User: A loop cysteine lies within the binding site on this target, a thioredoxin-like fold domain-containing protein from the Bacteroidota/Chlorobiota group. How does the starting nanobody meet it?

Target: MVSVKVQYFRGCPNSDEMLRRVKEAIKDLPNIEYYEELIETEEKARQVGFRGSPTLLINGKDFEGIPIPPVASLSCRVYLKGLPKVEEIRNRILELINQ

Starting nanobody: QLQLQESGPGLVKPSETLSLTCTVSGGSIDTFYYLWSWIRQPPGKGLEWIGHIGHRGSTKYNPSLKNRVTISVDTSKNQFSLKLSSVTAADTAVYYCARSRTVTLELDSRGQGTLVTVSS

Predicted starting complex, target first:
Amino acid sequence: MVSVKVQYFRGCPNSDEMLRRVKEAIKDLPNIEYYEELIETEEKARQVGFRGSPTLLINGKDFEGIPIPPVASLSCRVYLKGLPKVEEIRNRILELINQ
Amino acid sequence: QLQLQESGPGLVKPSETLSLTCTVSGGSIDTFYYLWSWIRQPPGKGLEWIGHIGHRGSTKYNPSLKNRVTISVDTSKNQFSLKLSSVTAADTAVYYCARSRTVTLELDSRGQGTLVTVSS
């Protein structure tokens, strides 16, 4: 069973596209627990260690491997080389399924 | 090669307006395919998007910064600018200007960054 979670804040420009890519990546995969977690307040951001919107967690680990920030806040996350591609997301999950 | 350079004061007093300019060389800011973006990295945090300005002057801003952000462009100088009003210590960060693709914040060029400290 692989846990896949997207944490997001509405109005950030990458949030909808991350949700779309993740859903496409997992749609035919077995043994997926998929979660969408809407973060709308500074308190919730602190509680979950929010890295900014959107964040993709696979088995609780950030897809790009960044750590929980010392000071979490409600923010729009910058992806320097763009969002992960659908194939990249799928391959990461497949590696975990096949373990 | 496209180059971006931030300029402006490194120290701003609380309640005042932070003002930065990005000078673009090696390419025109008046193009359809790019967004001209401001991003920042506060101490202990990751990079966060402030907003962008596109062709014809259309703007979009981080809703968590609400009405405090203004981004504008001066095509005759090949520059774009950031104004962030009513600053507090939480606005202390390294500020970067960047070029990104239209739909995502995929950056293909970024300035070296400038530290702005908000302090009495």
């Amino acid at each position: 069973m692989v846990s896949v979670k997207v944490q997001y804040f509405r109005g950030c420009p990458n949030s909808d596209e991350m949700l779309r890519r993740v859903k496409e990546a997992i749609k035919d995969l077995p043994n997926i627990e998929y979660y969408e977690e809407l973060i709308e307040t500074e308190e919730k951001a602190r509680q979950v260690g929010f890295r900014g919107s959107p964040t993709l967690l696979i088995n609780g680990k950030d897809f790009e491997g960044i750590p929980i920030p010392p000071v979490a806040s409600l923010s729009c996350r910058v992806y320097l080389k763009g969002l992960p591609k659908v194939e990249e997301i799928r391959n990461r999950i497949l590696e975990l399924i096949n373990q | 090669q496209l180059q971006l350079q931030e300029s402006g004061p490194g120290l701003v007093k609380p309640s005042e307006t932070l003002s930065l300019t990005c000078t673009v060389s090696g390419g025109s800011i008046d193009t359809f395919y790019y967004l001209w973006s401001w991003i920042r990295q506060p101490p202990g945090k990751g990079l966060e998007w402030i907003g962008h300005i596109g062709h014809r002057g259309s703007t979009k801003y981080n809703p968590s910064l609400k009405n405090r952000v203004t981004i504008s462009v001066d095509t005759s100088k090949n520059q774009f600018s950031l104004k962030l009003s009513s600053v507090t210590a939480a606005d202390t960060a390294v500020y970067y200007c960047a070029r990104s693709r239209t739909v995502t914040l995929e950056l293909d060029s970024r300035g070296q960054g400038t530290l702005v400290t908000v302090s009495s």

Advisor: All structures and binding effects here are computed, not measured, and may be mistaken. Numbering is sequential along each chain, with no antibody scheme.

That cysteine, Cys76, pairs backbones with the binder's framework Trp49, as target Val78 does with binder Leu47. The binder's CDR3 loop lies beside target Pro13, Lys81 and Gly82. This design is the first reference, and any variant that outranks the reference replaces it.

User: In CDR3, Thr104 grazes target Asn14, and Glu106 rests against target Lys81 and Gly82. Is the Thr104Ile+Glu106Arg variant a weaker or stronger partner?

Advisor: Weaker, the predictions suggest. No reliable pose emerges. Arginine may be repelled by target Lys81, but the mutations' effects cannot be separated.

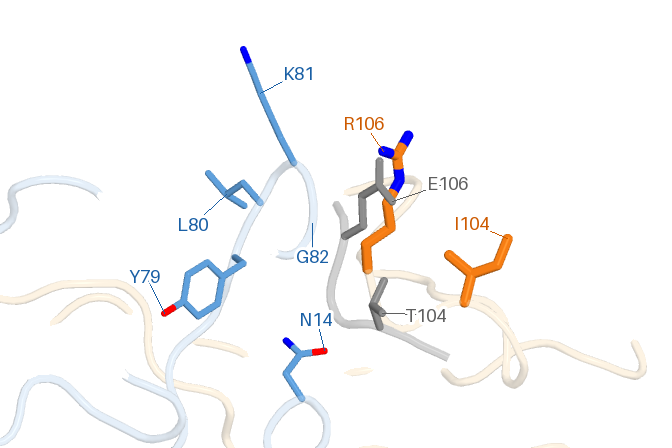
Thr104Ile+Glu106Arg near target Asn14 and Lys81, with old side chains gray, new ones orange and target residues blue. These views use one predicted model apiece and draw its polar contacts as dashes; some don't hold up in repeat predictions, and the text doesn't count them.

User: Binder Leu105 leans on target Pro13. Is complex formation favoured or disfavoured by Thr104Asp+Leu105Gly?

Advisor: Disfavoured, as modelled. Neither new residue keeps a steady contact, and binder Lys45 loses its hydrogen bond to target Ser73. Losing leucine's nonpolar cover of the proline may contribute.

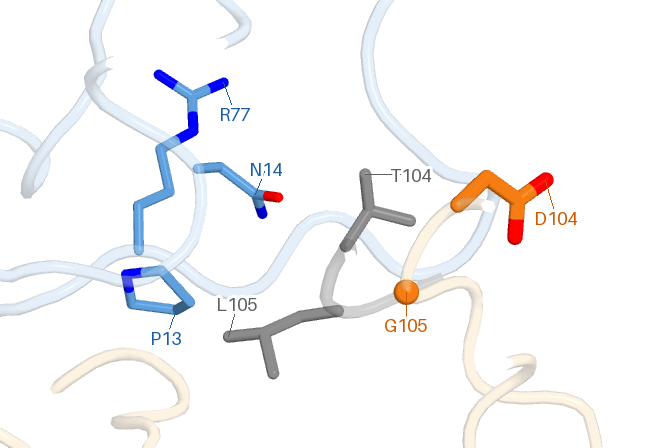
Thr104Asp+Leu105Gly with target Pro13, Asn14 and Arg77.

User: CDR3's Leu107 only brushes target Val78 and Leu80. Does Leu107Glu do anything to binding at all?

Advisor: Yes, it greatly weakens predicted binding, and the binder cannot be placed with confidence. A carboxylate is probably costly beside those nonpolar side chains, which cannot replace the water it sheds.

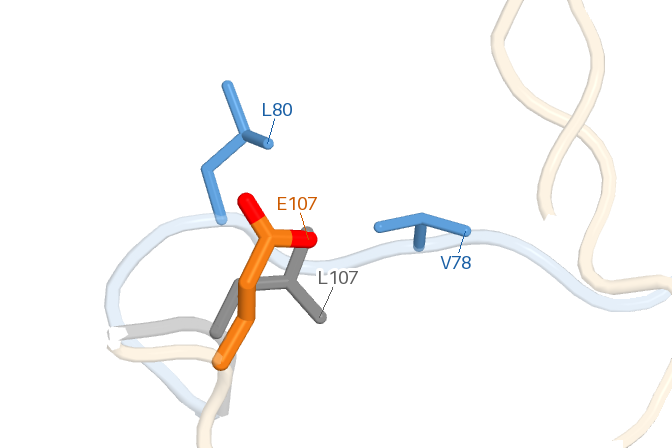
Leu107Glu with target Val78 and Leu80.

User: If we make Glu106Ser+Leu107Lys, changing the residues beside target Lys81 and Leu80, do we lose affinity?

Advisor: Yes, predicted affinity falls steeply, with no dependable pose. A positive charge seems no more welcome at 107 than a negative one, though the serine may share the blame.

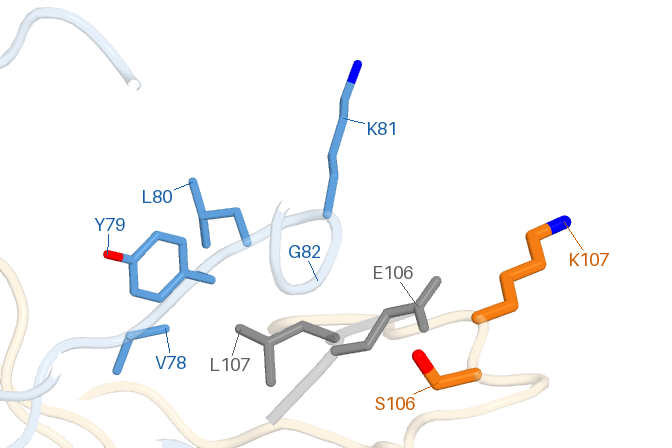
Glu106Ser+Leu107Lys along target Val78 to Gly82.

User: Leu105Thr+Leu107Asp replaces the leucines facing target Pro13, Val78 and Leu80. Does that make a weaker or stronger partner?

Advisor: Much weaker, by prediction, and the pose is uncertain. Both substitutions put polar groups against nonpolar surface, and aspartate likely repeats glutamate's problem.

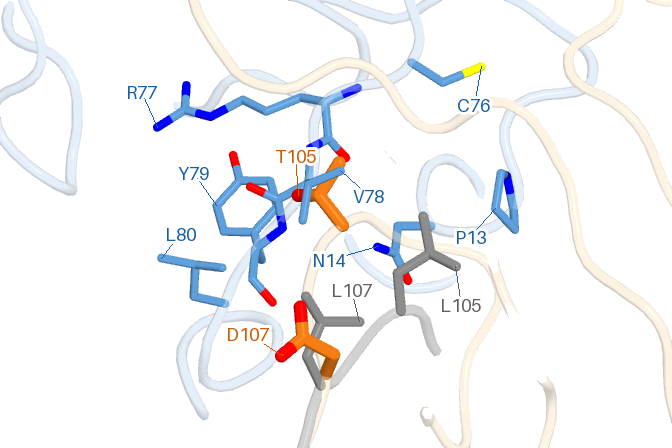
Leu105Thr+Leu107Asp with target Pro13, Val78 and Leu80.

User: Glu106Tyr+Leu107Ile puts a ring beside target Lys81 and reshapes the light contact with target Val78 and Leu80. Is the complex favoured or disfavoured?

Advisor: Disfavoured in the predictions, which settle on no clear pose. Keeping 107 nonpolar is not enough in this pair; isoleucine's branching or the bulk at 106 could be responsible.

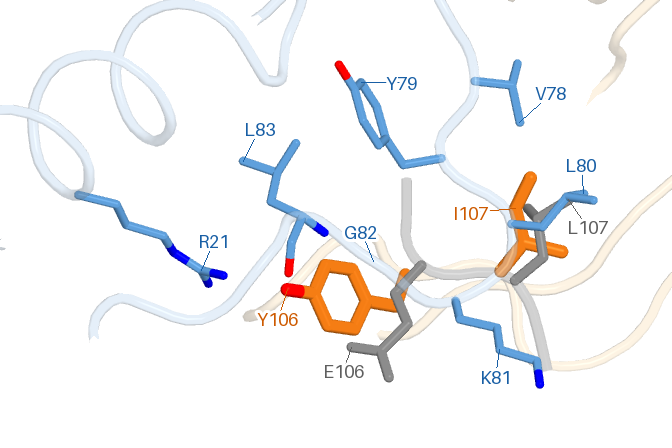
Glu106Tyr+Leu107Ile with target Arg21 and Val78 to Leu83.

User: Lys60 in CDR2 skims target Gly11 and Pro13, the proline that binder Leu105 also touches. Does Lys60Asn+Leu105Tyr affect binding at all?

Advisor: Yes, it is predicted to weaken it severely. Without a trustworthy pose, the contacts cannot say why.

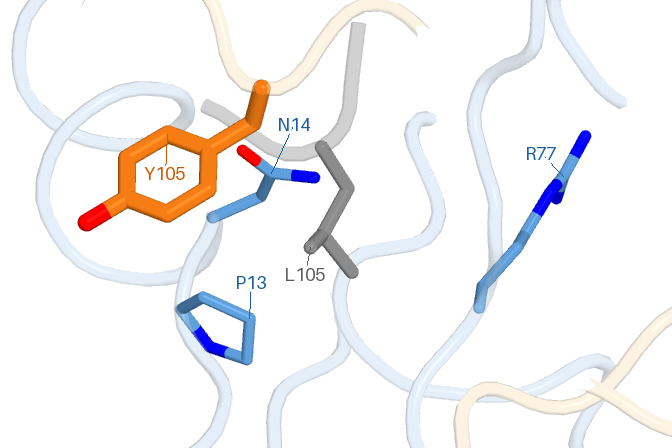
Leu105Tyr with target Pro13, Asn14 and Arg77.

User: If we make Leu107Tyr, enlarging the residue that brushes target Val78 and Leu80, do we lose affinity?

Advisor: No, we gain a great deal of predicted affinity, and this variant becomes the reference. Tyr107 packs against both residues and forms a backbone hydrogen bond with the backbone of target Leu80. Its broad ring probably covers the nonpolar patch better than leucine, holding the main chains close enough to pair.

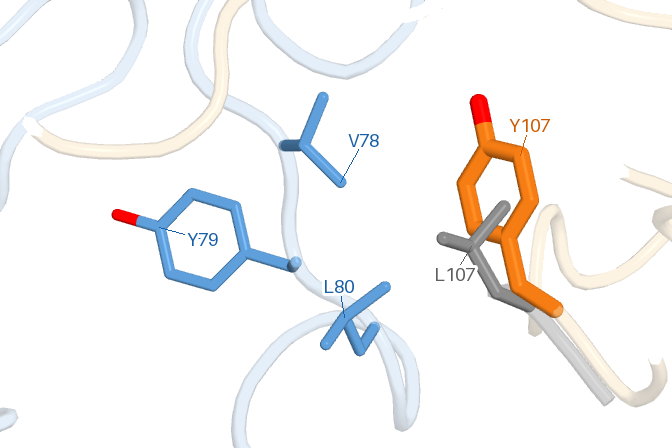
Leu107Tyr with target Val78, Tyr79 and Leu80.

User: In this reference, binder Glu106 still touches target Lys81. Is the Glu106Gly variant a weaker or stronger partner?

Advisor: Apparently neither, as computed, so the reference stays. Gly106 only skims target Tyr79 to Gly82. Binder Val103 takes over from Leu105 on target Pro13, and binder Thr104 gains a backbone hydrogen bond to target Asn14 and contact with target Glu17. Binder Lys45 loses a hydrogen bond to target Val71. The gains and losses seem to cancel.

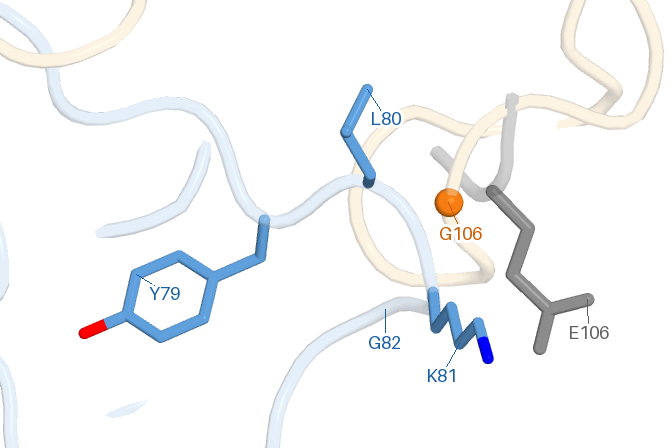
Glu106Gly beside target Tyr79 to Gly82.

User: Is complex formation favoured or disfavoured by Glu106Gln+Tyr107Val, which removes the charge beside target Lys81 and the ring on target Val78 and Leu80?

Advisor: Strongly disfavoured, in the model, and the pose shifts. Gln106 still meets target Lys81, and Val107 keeps the packing and backbone bond with target Leu80. Valine seems too short to cover target Val78 as well.

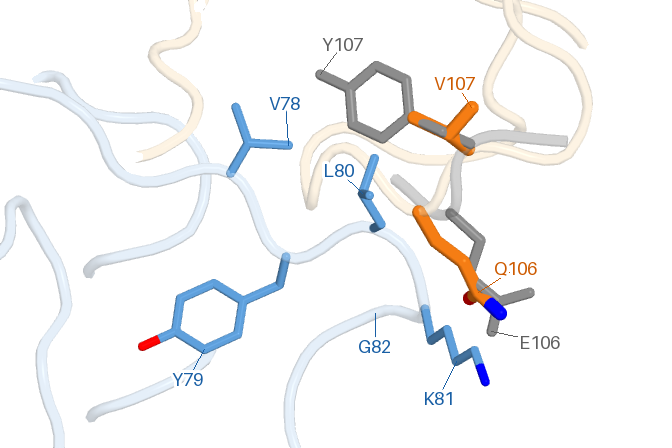
Glu106Gln+Tyr107Val with target Val78, Leu80 and Lys81.

User: Leu105Gln+Tyr107Trp swaps the leucine on target Pro13 and enlarges that same ring. Does it do anything to binding?

Advisor: Yes, computed binding weakens sharply. Trp107 lies against target Val78 and Leu80 but lacks the backbone bond, while Gln105 merely grazes target Pro13, Asn14 and Tyr79. The larger ring may push the backbones apart, although glutamine could also cost something.

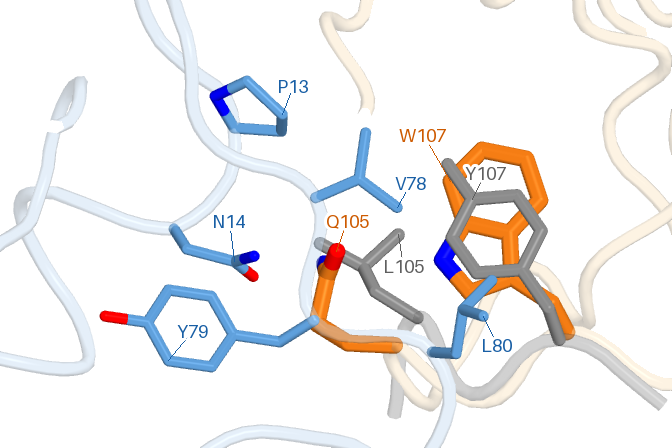
Leu105Gln+Tyr107Trp with target Pro13, Val78 and Leu80.

User: Binder Thr104 now just reaches target Gly82, with Glu106 on target Lys81. If we make Thr104Ser+Glu106Gly, do we lose affinity?

Advisor: No, predicted affinity rises, and both mutations join the reference. Ser104 hydrogen-bonds through its backbone to target Asn14 and to the backbone of target Leu83, against which it also packs. Gly106 touches the target lightly, binder Val103 replaces Leu105 on target Pro13, and binder Arg110 meets target Leu80.

Since Glu106Gly alone is neutral, serine appears to make the difference, at least alongside glycine. Lacking threonine's methyl group may let the loop settle against target Leu83.

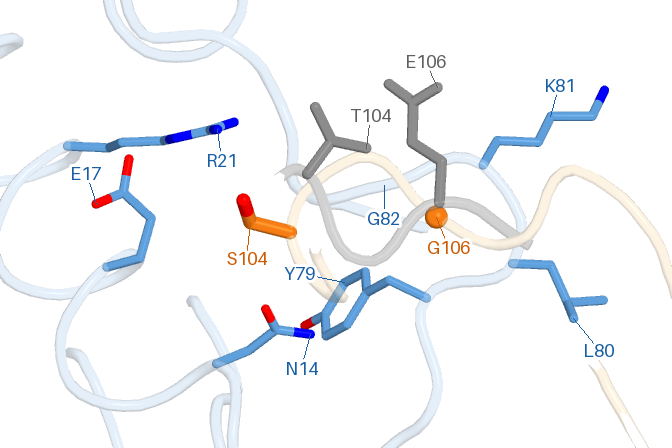
Thr104Ser+Glu106Gly with target Asn14, Glu17, Lys81 and Gly82.

User: Binder Lys60 skims target Gly11 to Pro13, and Val103 sits on that proline. Is Lys60Thr+Val103Thr a weaker or stronger partner?

Advisor: Far weaker, it appears from the model. Neither threonine holds a steady contact. Binder Ser104 loses its hold on target Asn14 and Leu83, while binder Leu105 moves onto target Glu17 and Leu83. A hydroxyl at 103 may suit the proline poorly and unsettle the loop, but this trial does not isolate it.

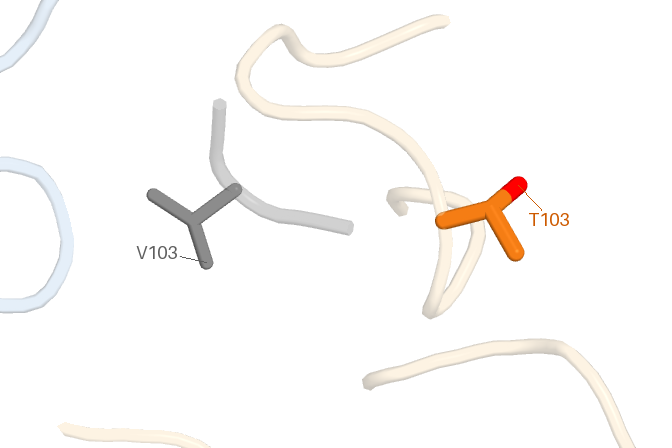
Val103Thr, with no target residue close enough to draw.

User: Neither Tyr33 in CDR1 nor Thr102 in CDR3 steadily touches the target. Is the complex favoured or disfavoured by Tyr33Gly+Thr102Ala?

Advisor: Favoured, by prediction, so both mutations enter the reference. The new residues make no lasting target contact either, leaving the gain unexplained.

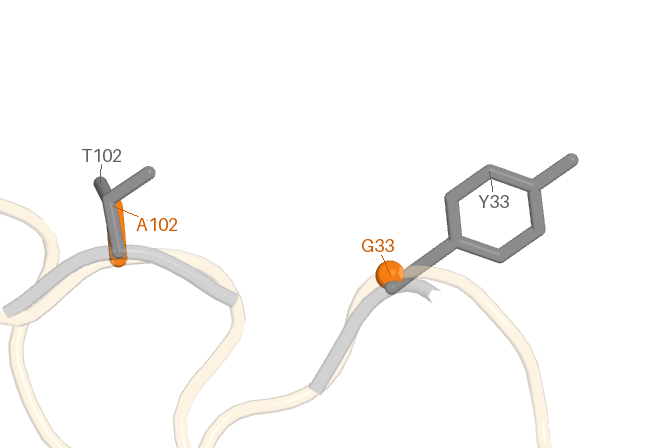
Tyr33Gly+Thr102Ala, with no target residue near enough to show.

User: Ser104Asp+Tyr107Ile changes the residues bonded to target Asn14, Leu83 and Leu80. Does it alter binding at all?

Advisor: Yes, modelled binding is much weaker. The pose shifts, Asp104 retains only glancing contacts, and Ile107 keeps just its backbone bond. Binder Leu47 loses its backbone pairing with target Val78, and binder Val103 and Arg110 lose their packing. Both CDR3 footholds seem compromised, with neither mutation singled out.

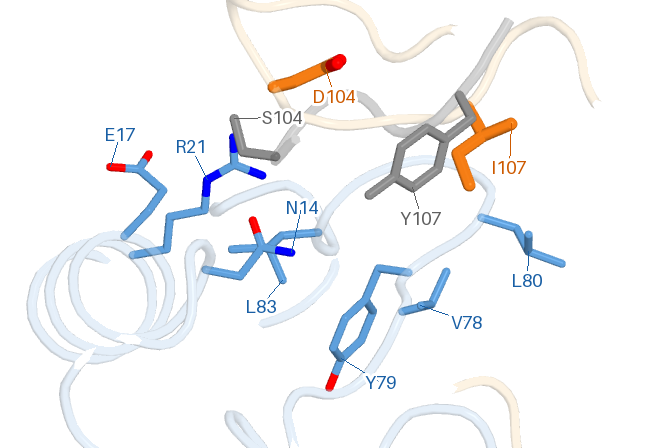
Ser104Asp+Tyr107Ile with target Asn14, Val78, Leu80 and Leu83.

User: If we make Tyr107Leu alone, returning leucine to the position on target Val78 and Leu80, do we lose affinity?

Advisor: Yes, expected affinity drops a long way. The binder adopts a different pose, with Leu107's backbone bonded to target Ser73. The other retained mutations apparently cannot compensate for the ring.

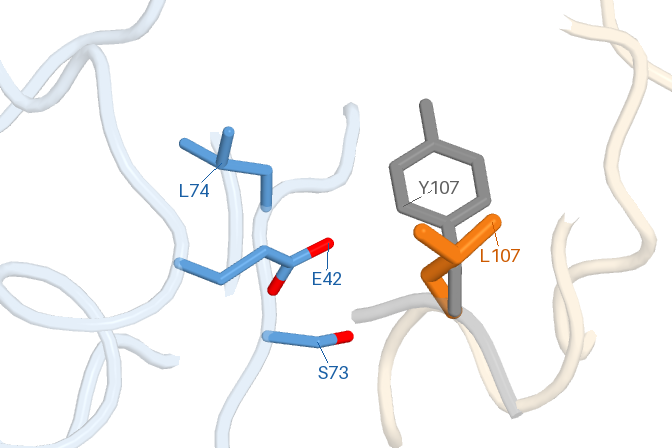
Tyr107Leu with target Glu42, Ser73 and Leu74.

User: Tyr61 in CDR2 grazes target Gly11, while Tyr107 covers target Val78 and Leu80. Is Tyr61Asn+Tyr107Asp a weaker or stronger partner?

Advisor: Much weaker, according to the predictions, with no convincing pose. That fits the other charged residues tried at 107, though Asn61 may add to the loss.

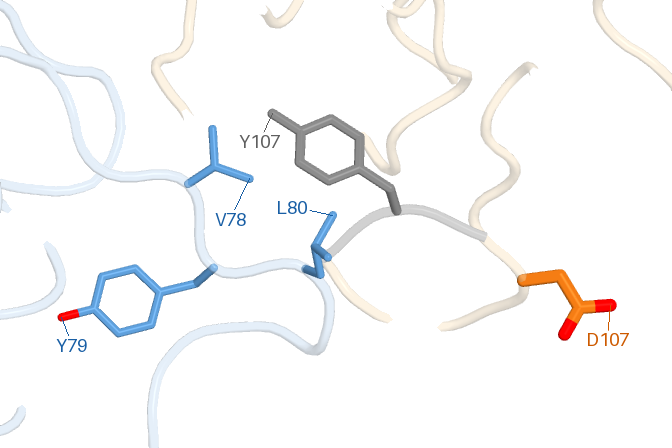
Tyr107Asp with target Val78, Tyr79 and Leu80.

User: Is complex formation favoured or disfavoured by Tyr107Met, which offers the same patch a flexible nonpolar chain?

Advisor: Heavily disfavoured, as computed. The pose is different, with Met107 against target Leu74 and its backbone bonded to target Ser73. This suggests that the patch needs tyrosine's shape as well as a nonpolar surface.

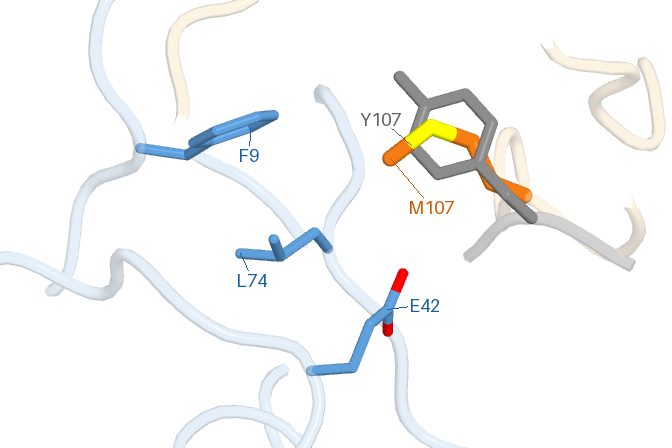
Tyr107Met with target Phe9, Glu42 and Leu74.

User: Which design ranks best overall?

Advisor: The one carrying Tyr33Gly+Thr102Ala+Thr104Ser+Glu106Gly+Leu107Tyr. It is predicted to bind far better than the start, with a confidently modelled interface.

Its sequence: QLQLQESGPGLVKPSETLSLTCTVSGGSIDTFGYLWSWIRQPPGKGLEWIGHIGHRGSTKYNPSLKNRVTISVDTSKNQFSLKLSSVTAADTAVYYCARSRAVSLGYDSRGQGTLVTVSS

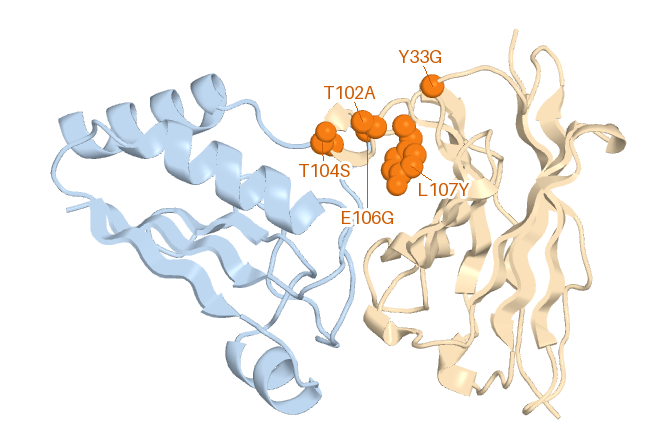
The whole final complex, with the target pale blue, the binder pale orange and side chains that differ from the start as orange spheres.

User: What does this target want from a binder?

Advisor: The predictions favour backbone pairing along the target's loop from Cys76 to Leu83, supported by nonpolar packing. In the framework, Leu47 and Trp49 pair with target Val78 and Cys76, Ile39 adds packing on target Val78, and Pro63 and Ser64 meet target Phe9. No trial varies these positions.

In CDR3, the clearest preference is tyrosine at 107, covering target Val78 and Leu80 while bonding to the latter's backbone. The predictions also favour a small serine at 104, alongside glycine at 106, to reach target Asn14 and Leu83, and probably a nonpolar valine at 103 against target Pro13. Binder Gly33 and Ala102 help as a pair, for no evident reason.

Above all, the predictions argue against charged or aliphatic residues at 107. Tryptophan there, aspartate at 104 and threonine at 103 also look unfavourable, although each is seen only alongside another mutation.